User: What surface of the target, the outer membrane lipoprotein Blc from Alysiella, does this 67-residue minibinder cover?

Target: MKIPKNTLLSCLLSLMIAPSFAQTPTASAPQKPQSVQSVEKIDVARYMGTWHEIARLPLIYQEKCLGDVQAHYTLQADNTVQIINSCRQANGDVAQSVGKAWLQNQGGSQLKVSFLPKILRWLPIGRGDYWILRLDADYQTVLIGTPNRQYLWVLSRSPKLDERVLQDYLQTAREQGFDLCQLIVNP

Starting binder: MKFKVGFGPTAGNGPPPLTPYDSPEEVRDAALEHFADQLSEETKKRIVDEFKDAIEKGDEDKFSSEQ

Predicted starting complex, target first:
């Protein structure tokens, strides 16, 4: 006699296992992570100058950029930071925008950034977070993220970064709870 | 004359996408629409007044996110 119940039990076990797998990632599903931690303090004047983008999480704002993605920071007399962001586009032109950053903490490691036109720059909305999560002692490599973990950058003083250094900085980002599945590494 | 403006949040490295507008009034109206749910009536009035003043003064460099 055939035992249809055994066949049904095997199907039920498969169904039970499938739902269990869908619910198994409790460690990945509970997104009540600890807060993102910035470094305590930086030398803001030393941080200024040119930074090249090595890697980032996706941004709609950079869809037209083919390469040479960089920022130039200049400390202003009022202790704000002028930002000039640039990249090279497909037609060979350089796209450029001018923004401003305001220090949010005494250590200079948490900033707000705006690229609104000057007439609107006073608005407290439309600003992005810029938190320095790691910076080496020589000010050559920096990890920047947002406290909501939506955005992340690895920047370097050089347009190229040693792969071992990059992976070490990316590991710091993972330890801070960033999901790097969609990470973009520039060529 | 074009005024190139980006209204999105910028937390990045690389220029934001910019939308061209033909006049400062179009920039004003786009900003009011983009931020509408986040603006008090007092803030909306200030935006309108500051645009009016800048337009009367000919301060054209205040209306672009570029240069």
């Amino acid at each position: 006699m055939k035992i249809p119940k055994n066949t049904l039990l095997s199907c039920l076990l498969s169904l039970m296992i499938a739902p269990s797998f869908a619910q198994t990632p409790t460690a990945s599903a509970p997104q009540k992570p600890q807060s993102v931690q910035s470094v305590e303090k930086i030398d803001v004047a030393r941080y200024m100058g040119t930074w090249h983008e090595i890697a980032r999480l996706p941004l709609i704002y950079q869809e037209k950029c083919l390469g040479d993605v960089q920022a130039h920071y200049t400390l202003q007399a009022d202790n704000t930071v002028q930002i000039i962001n640039s990249c090279r586009q497909a037609n060979g032109d350089v796209a450029q925008s001018v923004g401003k950053a305001w220090l949010q903490n005494q250590g200079g490691s948490q900033l707000k950034v705006s690229f609104l036109p000057k007439i609107l720059r006073w608005l407290p909305i439309g600003r992005g977070d810029y938190w320095i999560l790691r910076l080496d002692a020589d000010y050559q490599t920096v990890l920047i993220g947002t406290p909501n973990r939506q955005y992340l950058w690895v920047l370097s003083r050089s347009p190229k970064l040693d792969e071992r250094v990059l992976q070490d900085y990316l590991q710091t980002a993972r330890e801070q709870g960033f999901d790097l599945c969609q990470l973009i590494v520039n060529p | 004359m074009k005024f190139k403006v980006g209204f999105g949040p910028t937390a990045g490295n690389g220029p934001p996408p910019l939308t061209p507008y033909d006049s400062p009034e179009e920039v004003r109206d786009a900003a009011l629409e983009h931020f509408a749910d986040q603006l008090s009536e007092e803030t909306k009035k200030r935006i309108v007044d500051e645009f009016k003043d800048a337009i009367e003064k000919g301060d054209e460099d205040k209306f672009s996110s570029e240069q």

Expert: Its helices lie against a largely hydrophobic target loop running from F115 to G126, while a binder loop reaches toward target Y61, N85 and W153. All structures and outcomes here are computed, not measured.

User: Does the binder mutation G14->A reduce predicted affinity?

Expert: No, it raises it, and this candidate becomes the running best. The loop glycine's backbone hydrogen bond to target N85 gives way to alanine packing against target L59. The added methyl may suit that greasy neighbor, though other contacts rearrange too.

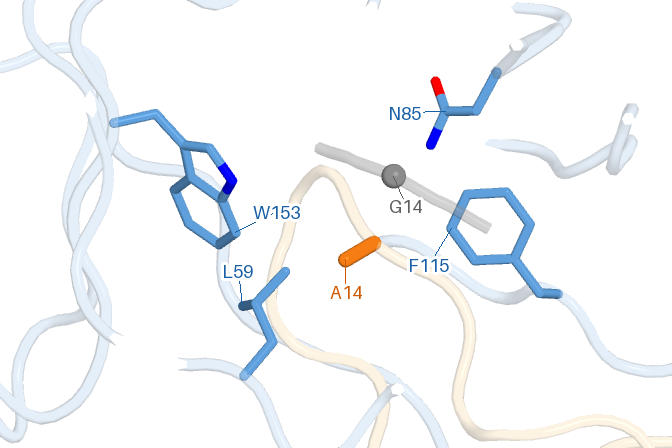
G14->A near target L59 and N85, with the old side chain gray, the new one orange and target residues blue. Here and below, any dashes link polar atoms that lie close in one sampled model; some don't hold up in repeat predictions, and the text doesn't count them.

User: I'm curious whether A14->S, P17->F, K62->F and Q67->D leave the target bound more firmly in the model.

Expert: No, less firmly, so they are dropped. Serine trades target L59 for hydrogen bonds to target Q62, N85 and W153. F17 loses target I60, F62 keeps the lysine's contacts, and D67 forms a salt bridge with target K118. The new polar contacts apparently don't compensate, but no single mutation can be blamed.

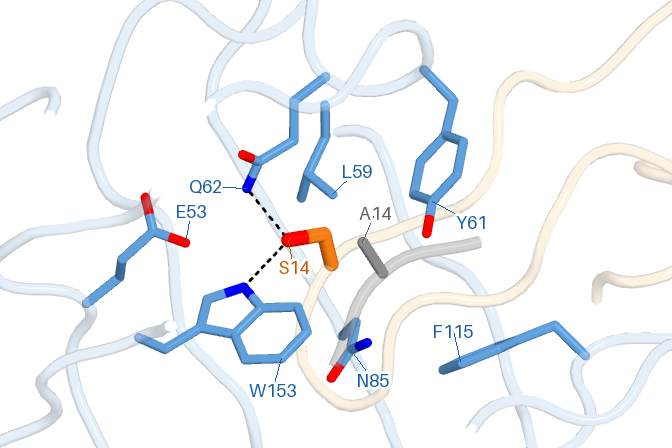
A14->S among target L59, Q62, N85 and W153.

User: Do G12->D, L18->M, F35->T and L39->N make the binder stickier, as predicted?

Expert: No, far less sticky, and the pose shifts. F35, in the first helix, rests against target L116, L123, I125 and G126, whereas threonine reaches only I125. N39 loosens the hold on target I125, and positions 12 and 18 make little contact either way. Lost hydrophobic cover is a plausible cause.

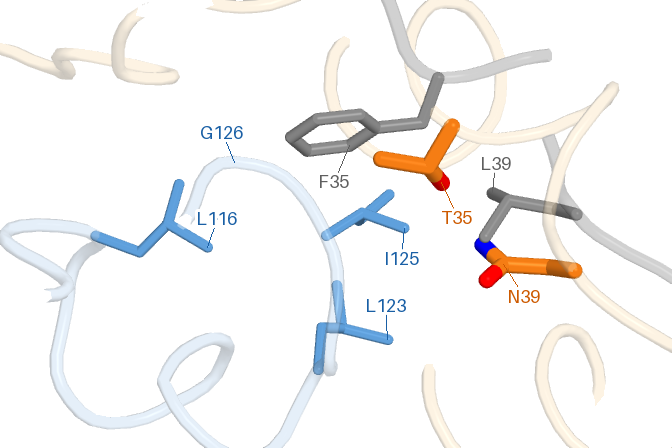
F35->T and L39->N beside target L116, L123 and I125.

User: Real talk, are D49->E, K62->E, S65->D and E66->N bad news for predicted binding?

Expert: No, it's neutral news, and the running best stays. E62 keeps a backbone bond to target I119, while D65 gives up the serine's bonds to target V98 and F115, suggesting those are dispensable. Positions 49 and 66 hardly engage the target.

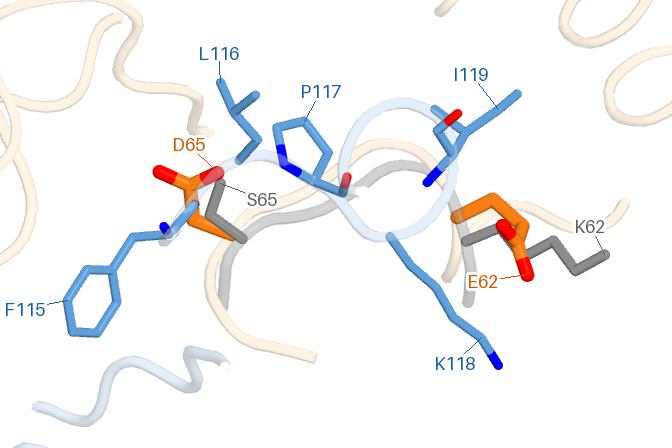
K62->E and S65->D near target F115, K118 and I119.

User: Does T10->P reduce computed affinity?

Expert: Yes, it reduces it. Proline keeps the threonine's packing on target V113, F115 and G128 and adds R127, but cannot donate the hydrogen bond to target G126. Binder F7 also leaves target L116. Either loss might matter in this setting.

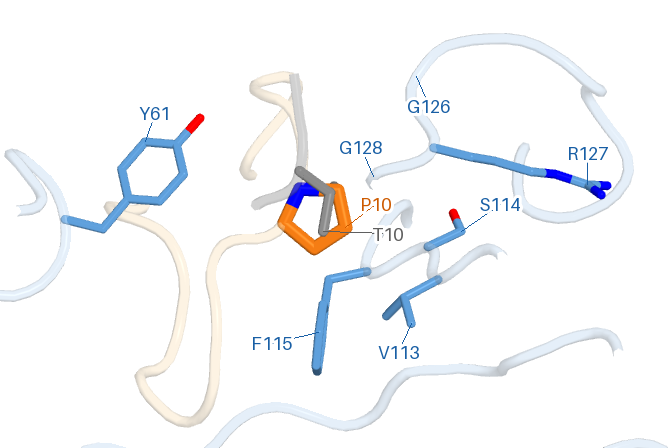
T10->P beside target F115, G126 and G128.

User: Do Q38->R, R46->M, F51->H and D61->G give a firmer modelled grip?

Expert: No, a far weaker one, with no reliable pose. In the running best, these residues touch target I125, W122, I119 and L120, and D61 pairs with target K118. Putting polar histidine against the greasy I119 and L120 is one suspect among several.

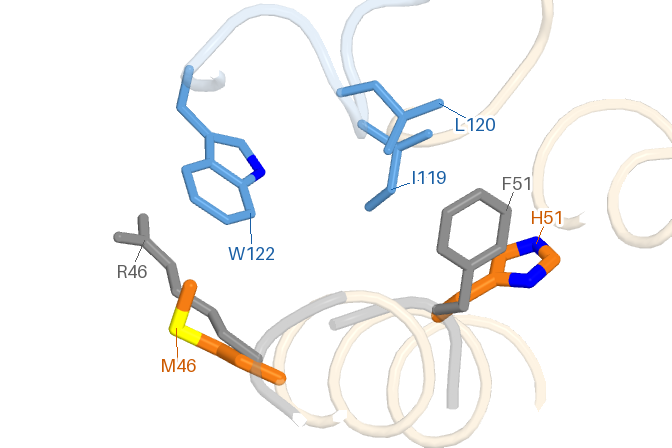
F51->H and R46->M laid onto the earlier pose, near target I119, L120 and W122.

User: Is A11->I predicted to make the binder stickier?

Expert: No, about equally sticky, so alanine stays. The larger loop side chain keeps target Y151 and exchanges target W153 for Y61, seemingly an even trade of aromatic partners.

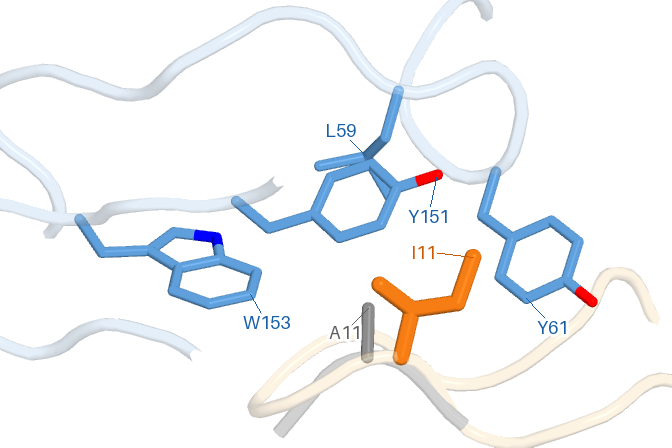
A11->I among target Y61, Y151 and W153.

User: Is F7->L bad news for modelled binding?

Expert: No, it's neutral, and isn't adopted. Phenylalanine in this loop packs against target L116 and L120, which leucine only grazes. The ring itself appears unnecessary.

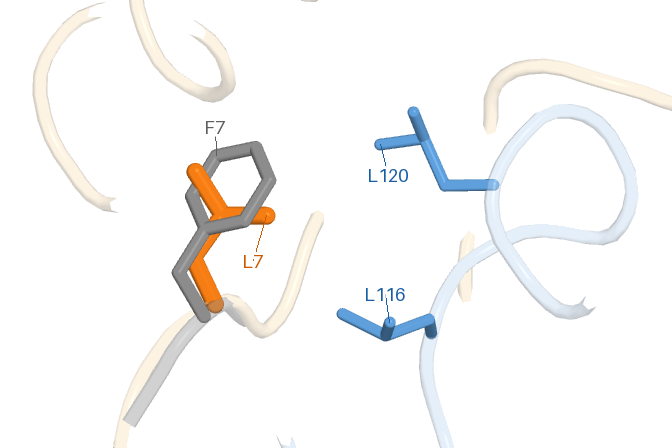
F7->L next to target L116 and L120.

User: Does K62->A lower predicted affinity?

Expert: No, it leaves it as is, and the running best stands. Alanine loses the lysine's packing on target K118 and I119 but retains the backbone hydrogen bonds to both. This tail position probably works through its main chain.

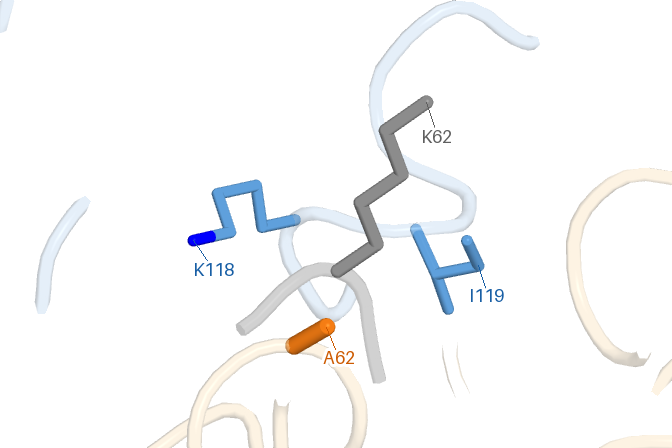
K62->A alongside target K118 and I119.

User: I wonder whether R46->D, I47->V, E50->Y and F51->W hold the target more firmly in the prediction.

Expert: No, less firmly. All sit in the second helix. D46 nearly loses target W122, and V47 keeps W122 but no longer reaches target L120 or L123. Y50 replaces a hydrogen bond to W122 with packing, while W51 keeps the phenylalanine's partners. Bigger rings don't seem to make up for the thinner packing nearby.

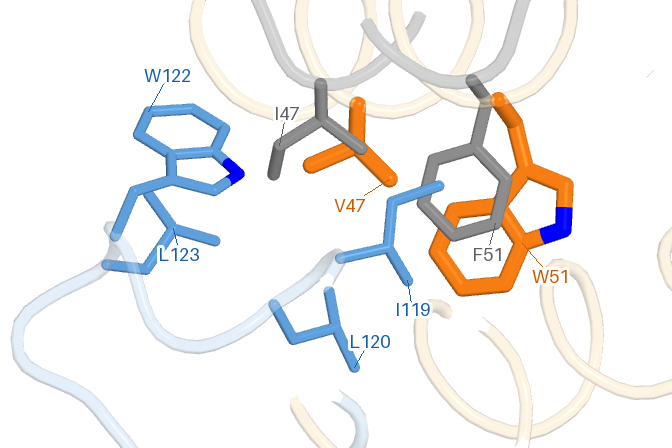
I47->V and F51->W against target I119, L120, W122 and L123.

User: Does F7->K make the modelled binder stickier?

Expert: No, far less sticky. Lysine abandons target L116 and L120, and the pose moves. Since leucine is tolerated here, the likely problem is a charge beside a hydrophobic patch.

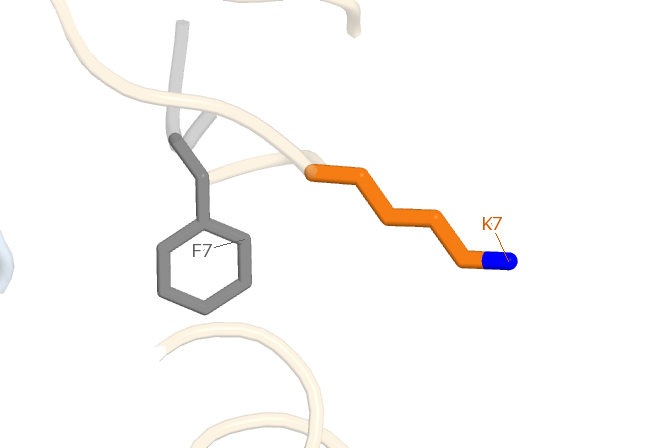
F7->K with the old binder laid onto the new pose, and no target residue close enough to draw.

User: Real talk, are F7->L, T10->P, E42->K and K57->N bad news in the prediction?

Expert: No, good news: predicted binding rises, and this is the new running best. L7 only brushes target L116 and L120, P10 sits against target F115, R127 and G128, and positions 42 and 57 have no lasting target contact before or after. Binder E66 gains a hydrogen bond to target Y61 and a salt bridge with target K64. That may help, but the contacts don't settle why this works when F7->L alone is neutral and T10->P alone hurts.

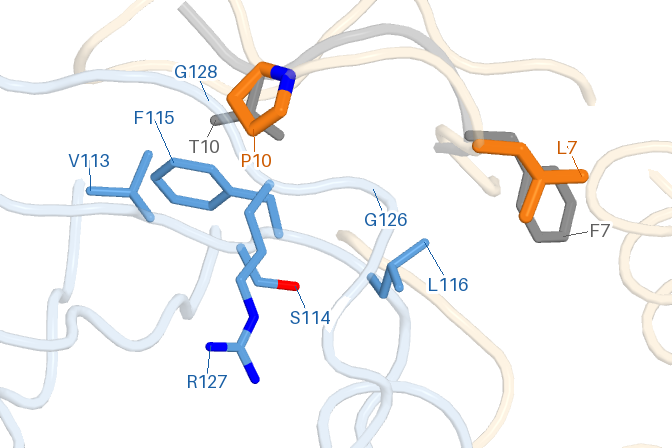
T10->P and F7->L near target F115, L116, R127 and G128.

User: Does N13->Y reduce predicted affinity from there?

Expert: Yes, it does. The loop asparagine hydrogen-bonds to target Y73 and packs on target Y130 and W153. Tyrosine keeps that packing and adds more, but bonds to target E53 instead of Y73. The compact amide may simply fit better.

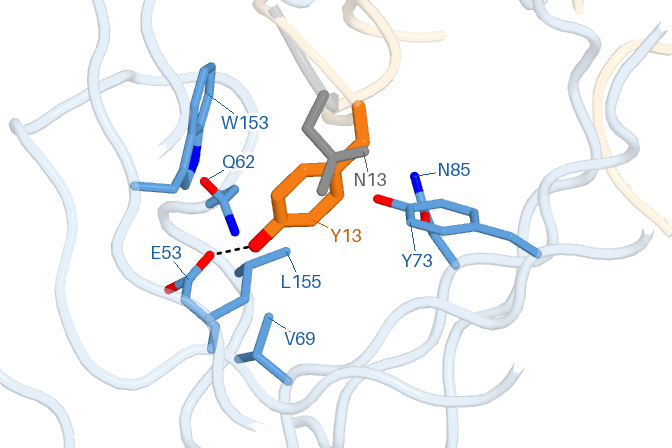
N13->Y among target E53, Y73, N85 and W153.

User: Do L7->I, A11->I, N13->F and F35->K leave the target more firmly bound in the model?

Expert: No, far less firmly, and no trustworthy pose emerges. Phenylalanine cannot make N13's side-chain bond to target Y73, and lysine puts a charge where F35 covers target L116, L123 and I125. Both look costly, though neither is separated from the milder hydrophobic swaps at 7 and 11.

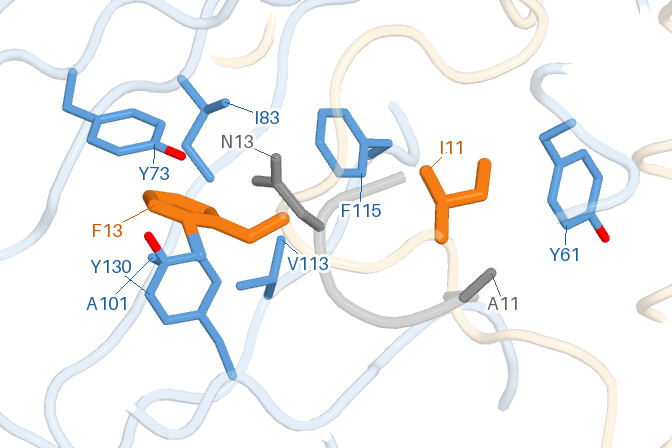
N13->F and A11->I near target Y61, Y73, F115 and Y130.

User: Does A11->L make it stickier, computationally?

Expert: No, less sticky. Leucine keeps target Y151 and adds target L59, but binder P17 loses target I60, and binder L18 and E66 lose contacts with target Y61. Its shape may nudge the loop out of place.

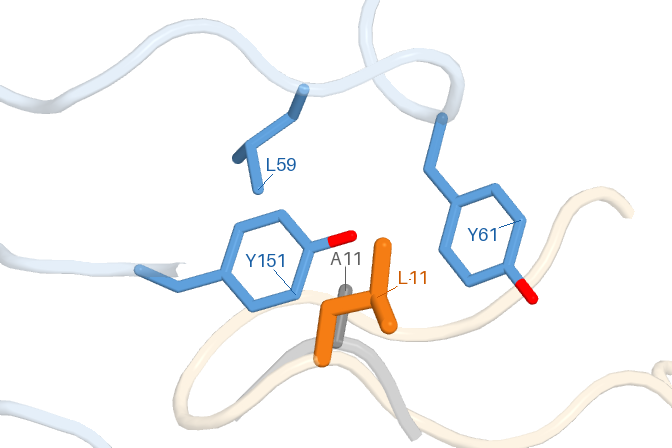
A11->L beside target L59, Y61 and Y151.

User: Are G6->S, P15->I, K62->F and Q67->D bad news for computed binding?

Expert: Yes, predicted binding suffers. P15 nestles against target Y61, S97 and F115, while isoleucine moves to target N85, S86 and C87. D67 loses the backbone bond to target Q96, and S6 and F62 change little. The displaced loop could be responsible, but the mutations come together.

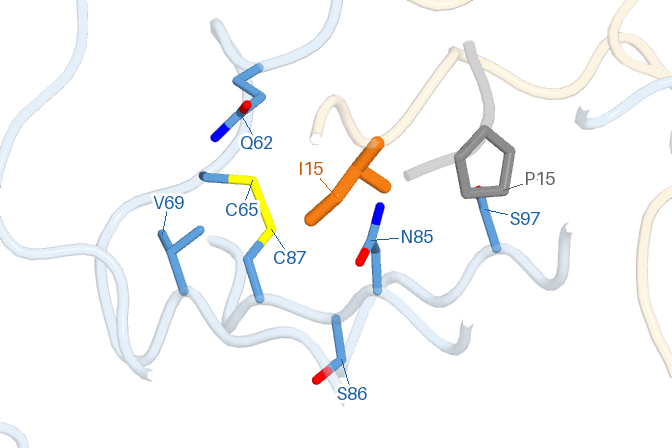
P15->I near target N85, S86, C87 and S97, with the old binder laid onto the new pose.

User: Does P15->A lower modelled affinity?

Expert: Yes, it lowers it. Of the proline's partners, alanine keeps only target F115, and binder P17 and L18 slip off target I60 and Y61. Proline probably both fills this spot and stiffens the loop.

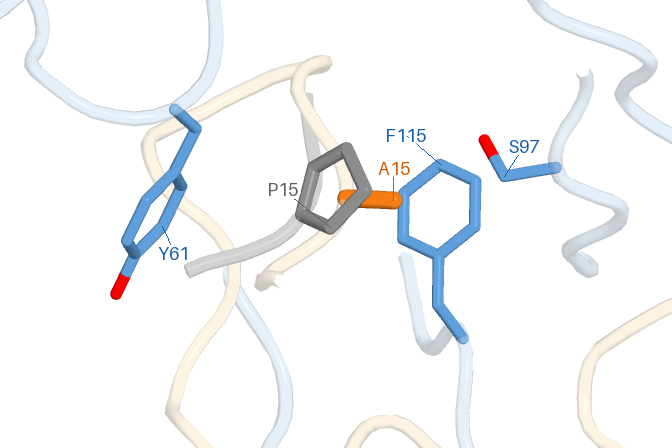
P15->A among target Y61, S97 and F115.

User: I'm curious whether P10->K is predicted to hold the target more firmly.

Expert: No, less firmly. Lysine leaves target F115, R127 and G128 for L59 and Y151, hydrogen-bonding to the latter. Binder N13 loses its bonds to target Y73 and N85, so the new contact seems to cost the loop its seating.

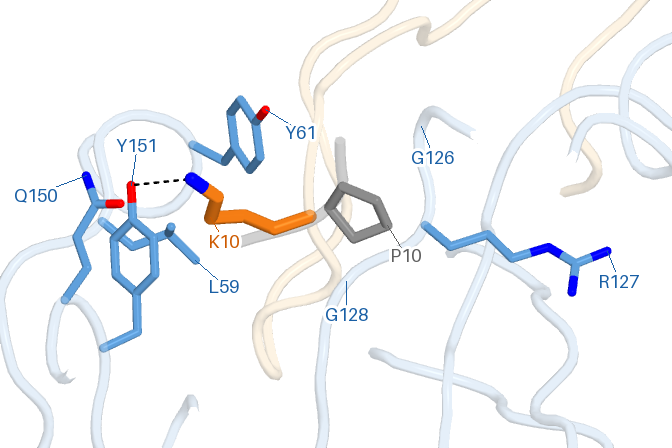
P10->K near target L59, R127, G128 and Y151.

User: Which design comes out best overall, and what does this target want?

Expert: The one carrying F7->L, T10->P, G14->A, E42->K and K57->N. It is predicted to bind far better than the start, with a confidently modelled interface.

Final binder: MKFKVGLGPPAGNAPPPLTPYDSPEEVRDAALEHFADQLSEKTKKRIVDEFKDAIENGDEDKFSSEQ

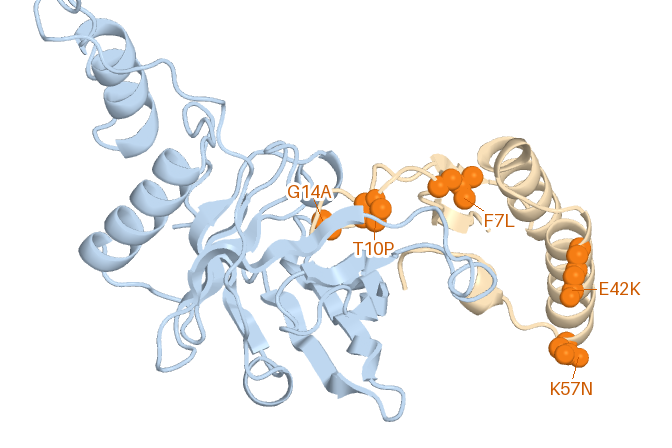
The final complex, with the target pale blue, the binder pale orange and the mutated side chains as orange spheres.

The predictions favor hydrophobic cover for the target loop spanning L116 to I125, supplied by binder F35, L39, I47 and F51, with R46 and E50 against target W122. That evidence comes from grouped mutations, so individual shares are uncertain. Binder position 7 does best with phenylalanine or leucine.

In the binder's loop, they favor compact residues: alanine at 11 and 14, asparagine at 13 to bond with target Y73, and proline at 15 against target Y61 and F115. Proline at 10 is favored only alongside its companion mutations. Binder position 62 appears to need mainly its backbone.

They argue against charged or polar residues facing the hydrophobic patch, and against bulk that gains a local contact while unseating the rest of the loop.